Client: One glutamate on a target loop sits between a tyrosine and arginines from my nanobody. The target is serine acetyltransferase from the Terrabacteria group, possibly just one domain of it.

Target: MKLFGAEIPTSVPVGEGFELAHGGFGVVVHSKSQIGKRVKIYPGVTLGRADIYRPASESRFEGIVIEDDVILAPGAKVLCKEGVLMVRRGTVVGANAVLLESTGENEIWAGMPARCVGKRE

Starting nanobody: DVQLQASGGGSVQAGGSLRLSCVASQNLSQFFTLGWYRQVPGSQRERVALIVNDNIEYAGSVEGRFTISRDNAKNSIYLQMNNLKPEDSAVYYCRAYKATEYWGQGTQVTVSS

This is the structural model for those sequences.
């Protein structure tokens, strides 16, 4: 039985082929996000501010971009403190990883805080 | 390549108004964010107004006085600045973001008391 669904604001652009695995249970996406083509998001993923201790009026957060072919594994947290955090095309953010900075293309990131641990083939 | 042309700056007395314009060489719909920033010599460039998706945000110091808008048919973004104060004096830059930042050349705003 599913008790909660995904929270993806209608204002968030979503590319063709976007997949919300398992109905996106527990997924929360900030309204200042953009989701590219063929992105796959697993349950428990968060796209949000890292500076939640600040009121929104004082935040330097500008957005989160999830580029084409990115995979956000279960429980991954993409948290941006300021400016725009880019998860570049083809990158995988590992299960329960806490990503606090932009990635390169086709990388594999894991850990808390997340680090690049390889390239995606 | 994307080019942004800013205009509309000038000198005005406190309490006055100015309207800044920024024309893009490409369709505005391709950009993730559109915004206005300002810089006083010796300081970092600071955000004044931002459009992200359907969200519009303003710096606290300008909220209620400044309005950002866009005209997709003219590939233009605007900043209507009302009730101007001397502390609003700065070079104003428009910015568009898509994977990387694109900046206008800047337009000077000078507000005298």
């Amino acid at each position: 039985m599913k008790l909660f669904g995904a929270e993806i604001p209608t204002s968030v652009p979503v590319g063709e082929g976007f997949e919300l695995a398992h109905g996106g249970f527990g997924v929360v996406v900030h309204s200042k996000s953009q989701i590219g083509k063929r992105v796959k998001i697993y349950p428990g993923v968060t796209l949000g501010r890292a500076d939640i201790y600040r009121p929104a009026s004082e935040s330097r957060f500008e957005g989160i971009v999830i580029e084409d072919d990115v995979i956000l594994a279960p429980g991954a947290k993409v948290l941006c403190k300021e400016g725009v955090l880019m998860v570049r095309r083809g990158t995988v953010v590992g299960a329960n990883a806490v990503l606090l900075e932009s990635t390169g293309e086709n990388e594999i990131w894991a850990g808390m805080p997340a680090r690049c641990v390889g390239k995606r083939e | 390549d994307v080019q942004l042309q800013a205009s509309g700056g000038g000198s005005v007395q406190a309490g006055g108004s100015l309207r800044l314009s920024c024309v893009a060489s490409q369709n505005l719909s391709q950009f993730f964010t559109l915004g206005w920033y300002r810089q006083v010599p010796g300081s970092q460039r600071e955000r004044v107004a931002l459009i992200v998706n359907d969200n519009i945000e303003y710096a606290g110091s300008v909220e209620g006085r400044f309005t950002i808008s866009r005209d997709n048919a003219k590939n233009s973004i605007y900043l209507q600045m009302n009730n101007l104060k001397p502390e609003d004096s700065a070079v104003y830059y428009c910015r568009a973001y898509k994977a990387t930042e694109y900046w206008g050349q800047g337009t000077q705003v000078t507000v005298s008391s």

Consultant: That is target E62, numbering sequentially along each chain rather than by an antibody scheme. It hydrogen-bonds to binder Y37, forms salt bridges with R47 and R95, and lies against L50. Every structure here is predicted, and every outcome is computed from those structures rather than measured.

Client: What does A99R do? This CDR3 alanine only grazes target M86.

Consultant: It is favored by the calculation and becomes the running best. The arginine forms salt bridges with target E67 and E105 and rests against R88. Reaching those acids probably outweighs the nearby like charge.

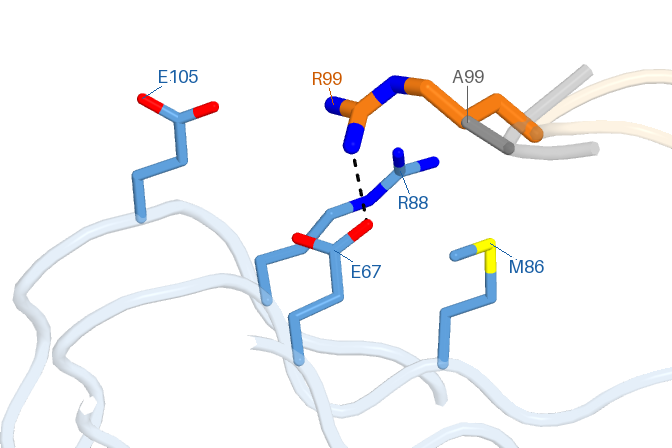
A99R beside target E67, M86, R88 and E105, with the old side chain gray, the new one orange and target residues blue. Dashes in these pictures mark polar contacts in a single prediction; only those that persist from model to model count as bonds in the text.

Client: And F32I? Binder F32, in CDR1, lies against target K32, S33, Q34, G63, V65 and V84.

Consultant: It scores far below the running best, with no reliable placement on the target. Isoleucine is hydrophobic too, but its short, branched shape probably cannot cover the patch as a flat ring does.

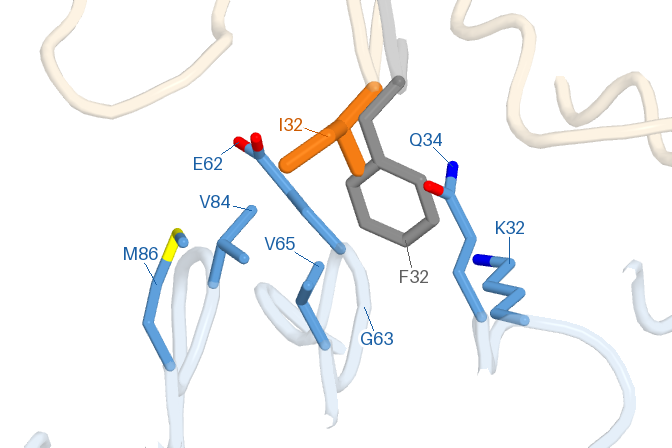
F32I with target K32, Q34, E62, G63, V65, V84 and M86.

Client: What about D54E, where the CDR2 aspartate rests on target S11?

Consultant: The calculation sees essentially no difference, so the running best keeps D54. Glutamate offers the same charge and touches the same serine, and its extra length appears to add nothing.

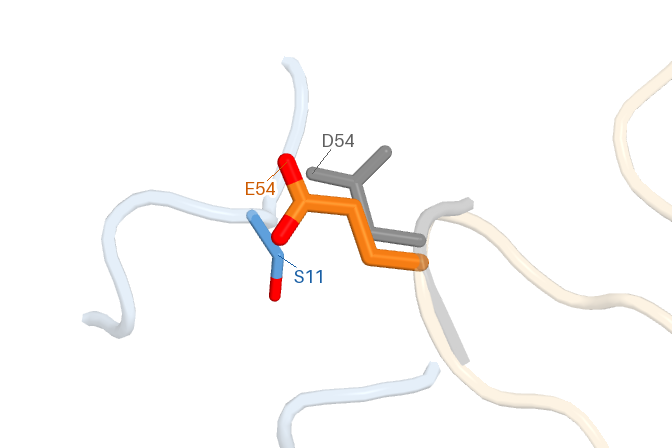
D54E beside target S11.

Client: How does E57D fare? That CDR2 glutamate lies along target K32 and forms a salt bridge with it.

Consultant: Here it is strongly disfavored by the calculation, and the binding arrangement becomes uncertain. The charge is unchanged, so shorter reach may matter in this particular design, though no dependable structure confirms that.

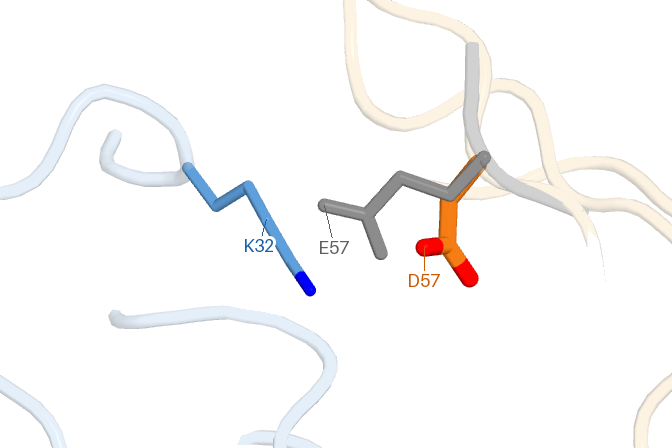
E57D laid onto the earlier design's pose, beside target K32.

Client: Take D54E+Y97V. Binder D54 touches target S11, and Y97 in CDR3 lies against V84 and M86.

Consultant: The pair scores above the running best, and both mutations carry forward. E54 still touches S11, while V97 only brushes M86. Since D54E alone is neutral, Y97V probably makes the difference, by itself or in combination. The contacts do not explain why a smaller side chain helps.

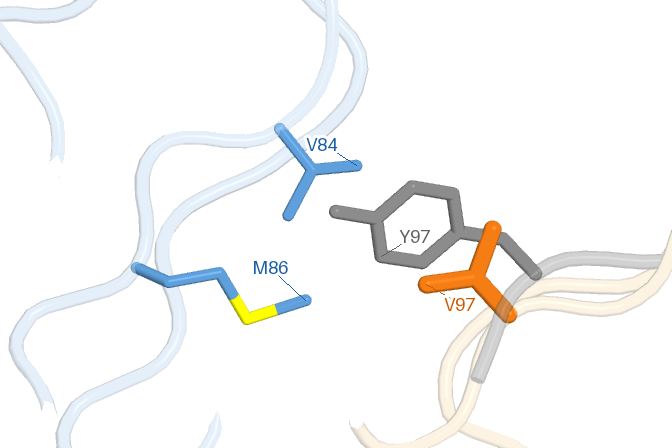
Y97V with target V84 and M86.

Client: Suppose E54P replaces that glutamate resting on target S11.

Consultant: This is expected to be a much weaker binder, with no convincing docked arrangement. Proline removes the charge and backbone NH and restricts the turn. That could displace binder N53 and N55, which hydrogen-bond to the target backbone.

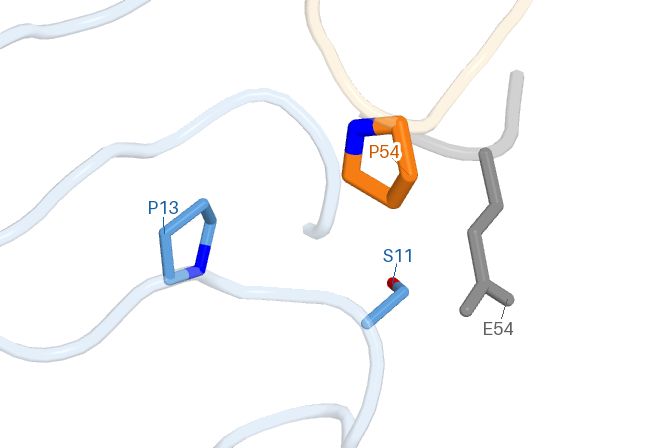
E54P near target S11 and P13.

Client: What happens with E57K+K98R? Binder E57 pairs with target K32, and K98 in CDR3 skims M86.

Consultant: Together they are predicted to destabilize the complex severely, leaving its geometry unresolved. Putting a lysine opposite target K32 plausibly turns attraction into repulsion, but this candidate cannot separate the two mutations.

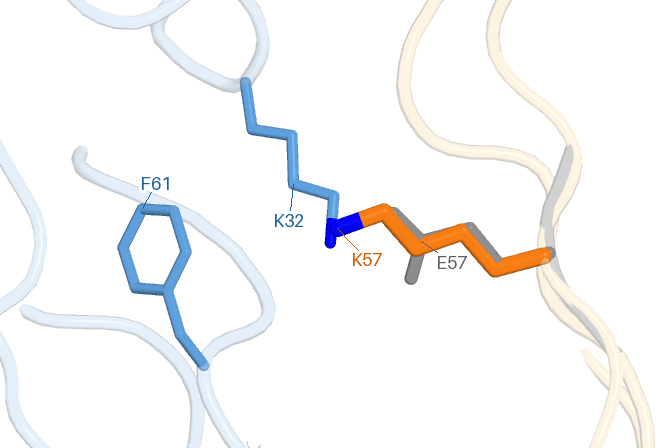
E57K laid onto the earlier design's pose, with target K32 and F61.

Client: And F32W+R99Y? Binder F32 covers the patch around target V65 and V84. R99 bridges to E67 and E105 and has a backbone hydrogen bond with R88.

Consultant: The candidate scores far below the running best and has no trustworthy pose. Tryptophan may be too bulky, and tyrosine cannot form salt bridges. Either or both could be responsible.

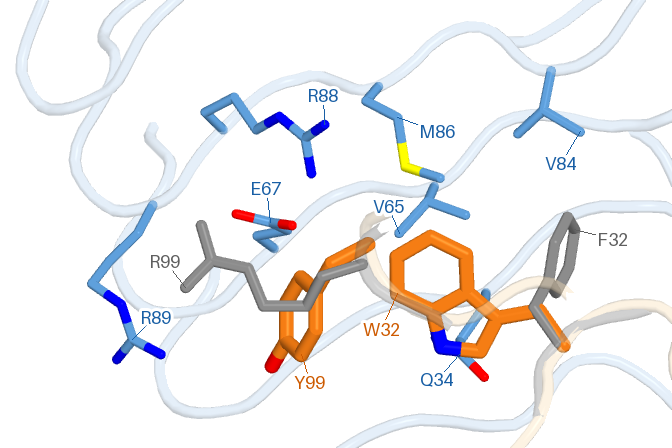
F32W+R99Y laid onto the earlier design's pose, with target Q34, V65, E67, V84, M86, R88 and R89.

Client: How about S29L? That CDR1 serine makes no consistent contact with the target.

Consultant: The calculation disfavors it heavily and cannot place the nanobody with confidence. Contacts offer no explanation. Perhaps leucine alters the loop that presents binder F32.

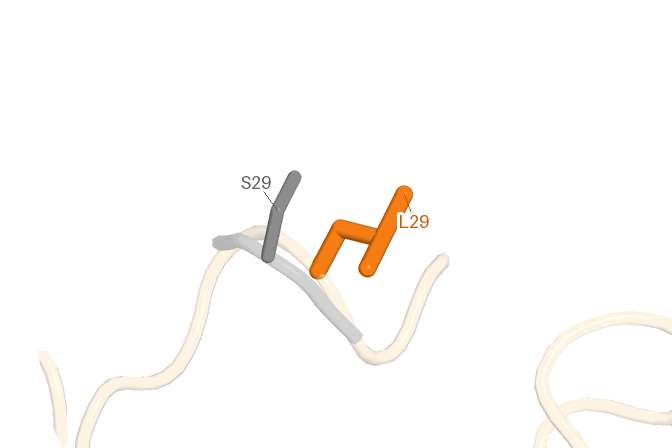
S29L, with no target residue close enough to be drawn.

Client: What of T33S? Binder T33, also in CDR1, lightly touches target E62 and V84.

Consultant: It is predicted to stabilize the complex and joins the running best. The serine has no lasting target contact, so no new bond accounts for this. Losing a methyl group might let neighboring residues settle more comfortably.

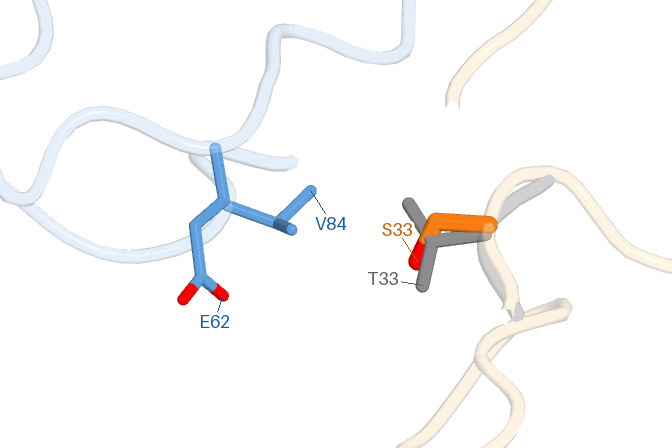
T33S with target E62 and V84.

Client: What does K98R do alone, given that the lysine just skims target M86?

Consultant: It scores below the running best, so K98 stays. Arginine keeps the charge and the same faint contact, leaving the cause unclear. This milder drop suggests that E57K contributes to the severe loss in the earlier pair, although the backgrounds differ.

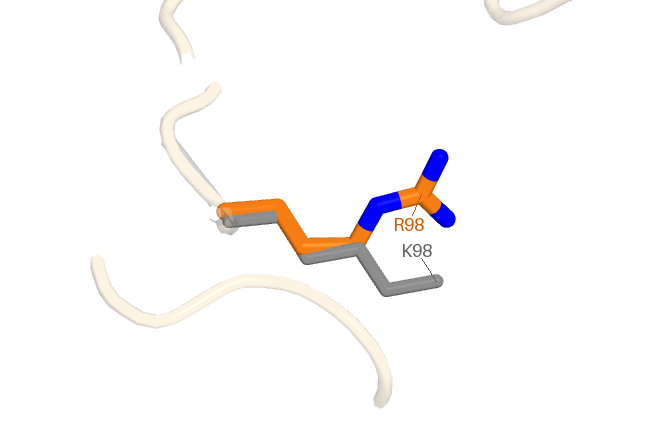
K98R, with no target residue near enough to be drawn.

Client: Consider F32E, at the ring lying across target G63, V65, V84 and their neighbors.

Consultant: A far weaker binder is expected, and no dependable complex emerges. Despite target K32 nearby, glutamate would probably pay heavily for burying its charge against the valines while giving up the ring's broad surface.

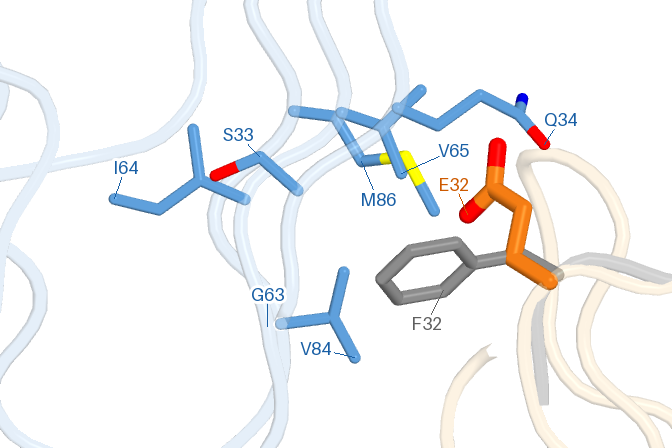
F32E laid onto the earlier design's pose, with target S33, Q34, G63, I64, V65, V84 and M86.

Client: What about E57D on the present running best? Binder E57 still lies along target K32 and pairs with its charge.

Consultant: On this background it is favored by the calculation and carries forward. D57 keeps the salt bridge without packing along the lysine, and binder N53 picks up a contact with target S11. Aspartate can therefore reach K32 in this model. The design has acquired D54E, Y97V and T33S since the earlier E57D candidate, and these may shift how it sits, but the contacts do not establish why the outcome reverses.

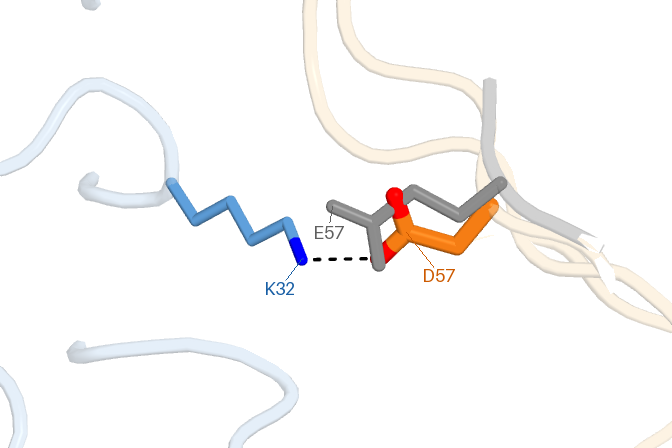
E57D beside target K32.

Client: And F32W+R99E? Binder F32 sits on the valine patch, and R99 pairs with target E67 and E105.

Consultant: This combination is strongly disfavored, and the calculation finds no credible pose. E99 would face acidic residues, and tryptophan may crowd the patch. Both tryptophan candidates at position 32 also lose R99, so neither isolates the larger ring's effect.

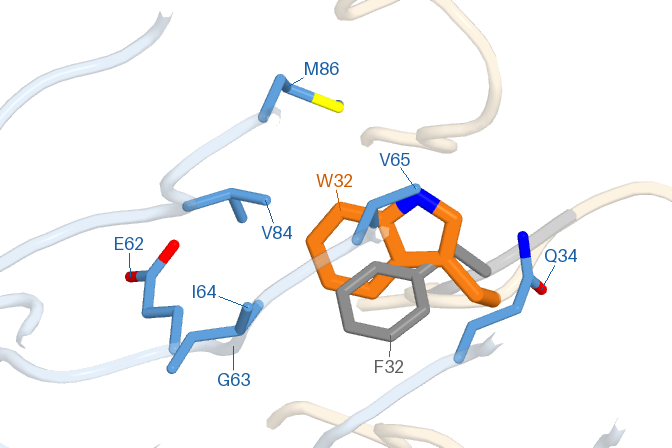
F32W laid onto the earlier design's pose, with target Q34, E62, G63, I64, V65, V84 and M86.

Client: How does K98W compare? The lysine has only its glancing contact with target M86.

Consultant: It is expected to be a weaker binder than the running best. Tryptophan still only brushes M86, although binder R47 gains a hydrogen bond to the backbone of target F61. As with arginine, extra bulk finds no new partner, and the contacts leave the loss unexplained.

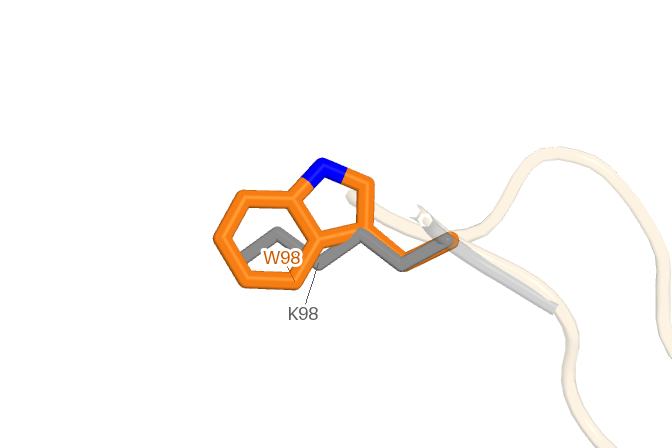
K98W, with no target residue within drawing range.

Client: And F32L? The phenylalanine spans target K32, S33, Q34, G63, V65 and V84.

Consultant: It is predicted to destabilize the complex greatly. Leucine retains Q34, V65 and V84 but loses K32, S33 and G63. Binder R47 also loses its salt bridge to target E62, and N53 its contact with S11. The ring probably helps seat the whole nanobody, which would fit the isoleucine and glutamate outcomes too.

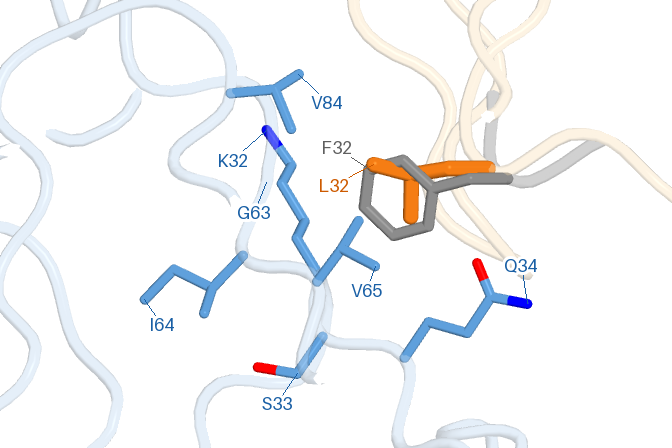
F32L with target K32, S33, Q34, G63, I64, V65 and V84.

Client: Which design comes out best overall?

Consultant: The one carrying T33S+D54E+E57D+Y97V+A99R. It scores far above the starting nanobody, and its interface is predicted with confidence.

Final nanobody: DVQLQASGGGSVQAGGSLRLSCVASQNLSQFFSLGWYRQVPGSQRERVALIVNENIDYAGSVEGRFTISRDNAKNSIYLQMNNLKPEDSAVYYCRAVKRTEYWGQGTQVTVSS

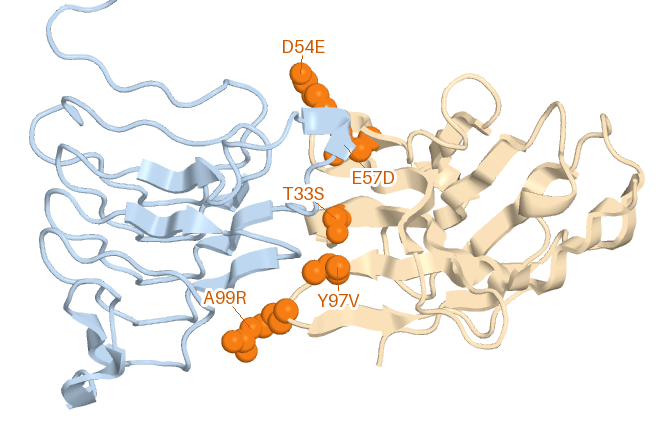
The whole final complex, with the target pale blue, the binder pale orange and side chains that differ from the start shown as orange spheres.

Client: So what does this target want from a binder?

Consultant: The predictions favor phenylalanine at binder position 32, covering the patch around target G63, V65 and V84, and arginine at 99, reaching E67 and E105. They favor an acid at 57 opposite target K32, with the preferred length depending on the rest of the design.

Binder Y37, R47, L50 and R95 surround target E62, while N53 and N55 hydrogen-bond to the backbone around target S31. These contacts appear in both the starting and final models, but no mutation tests them directly.

Around that core, the predictions favor serine at binder 33 and probably valine at 97, and they accept either acid at 54. They argue against aliphatic or acidic replacements for F32, proline at 54, leucine at 29, and arginine or tryptophan at 98. Lysine at 57, tryptophan at 32, and tyrosine or glutamate at 99 also look unpromising, though that evidence comes only from paired mutations.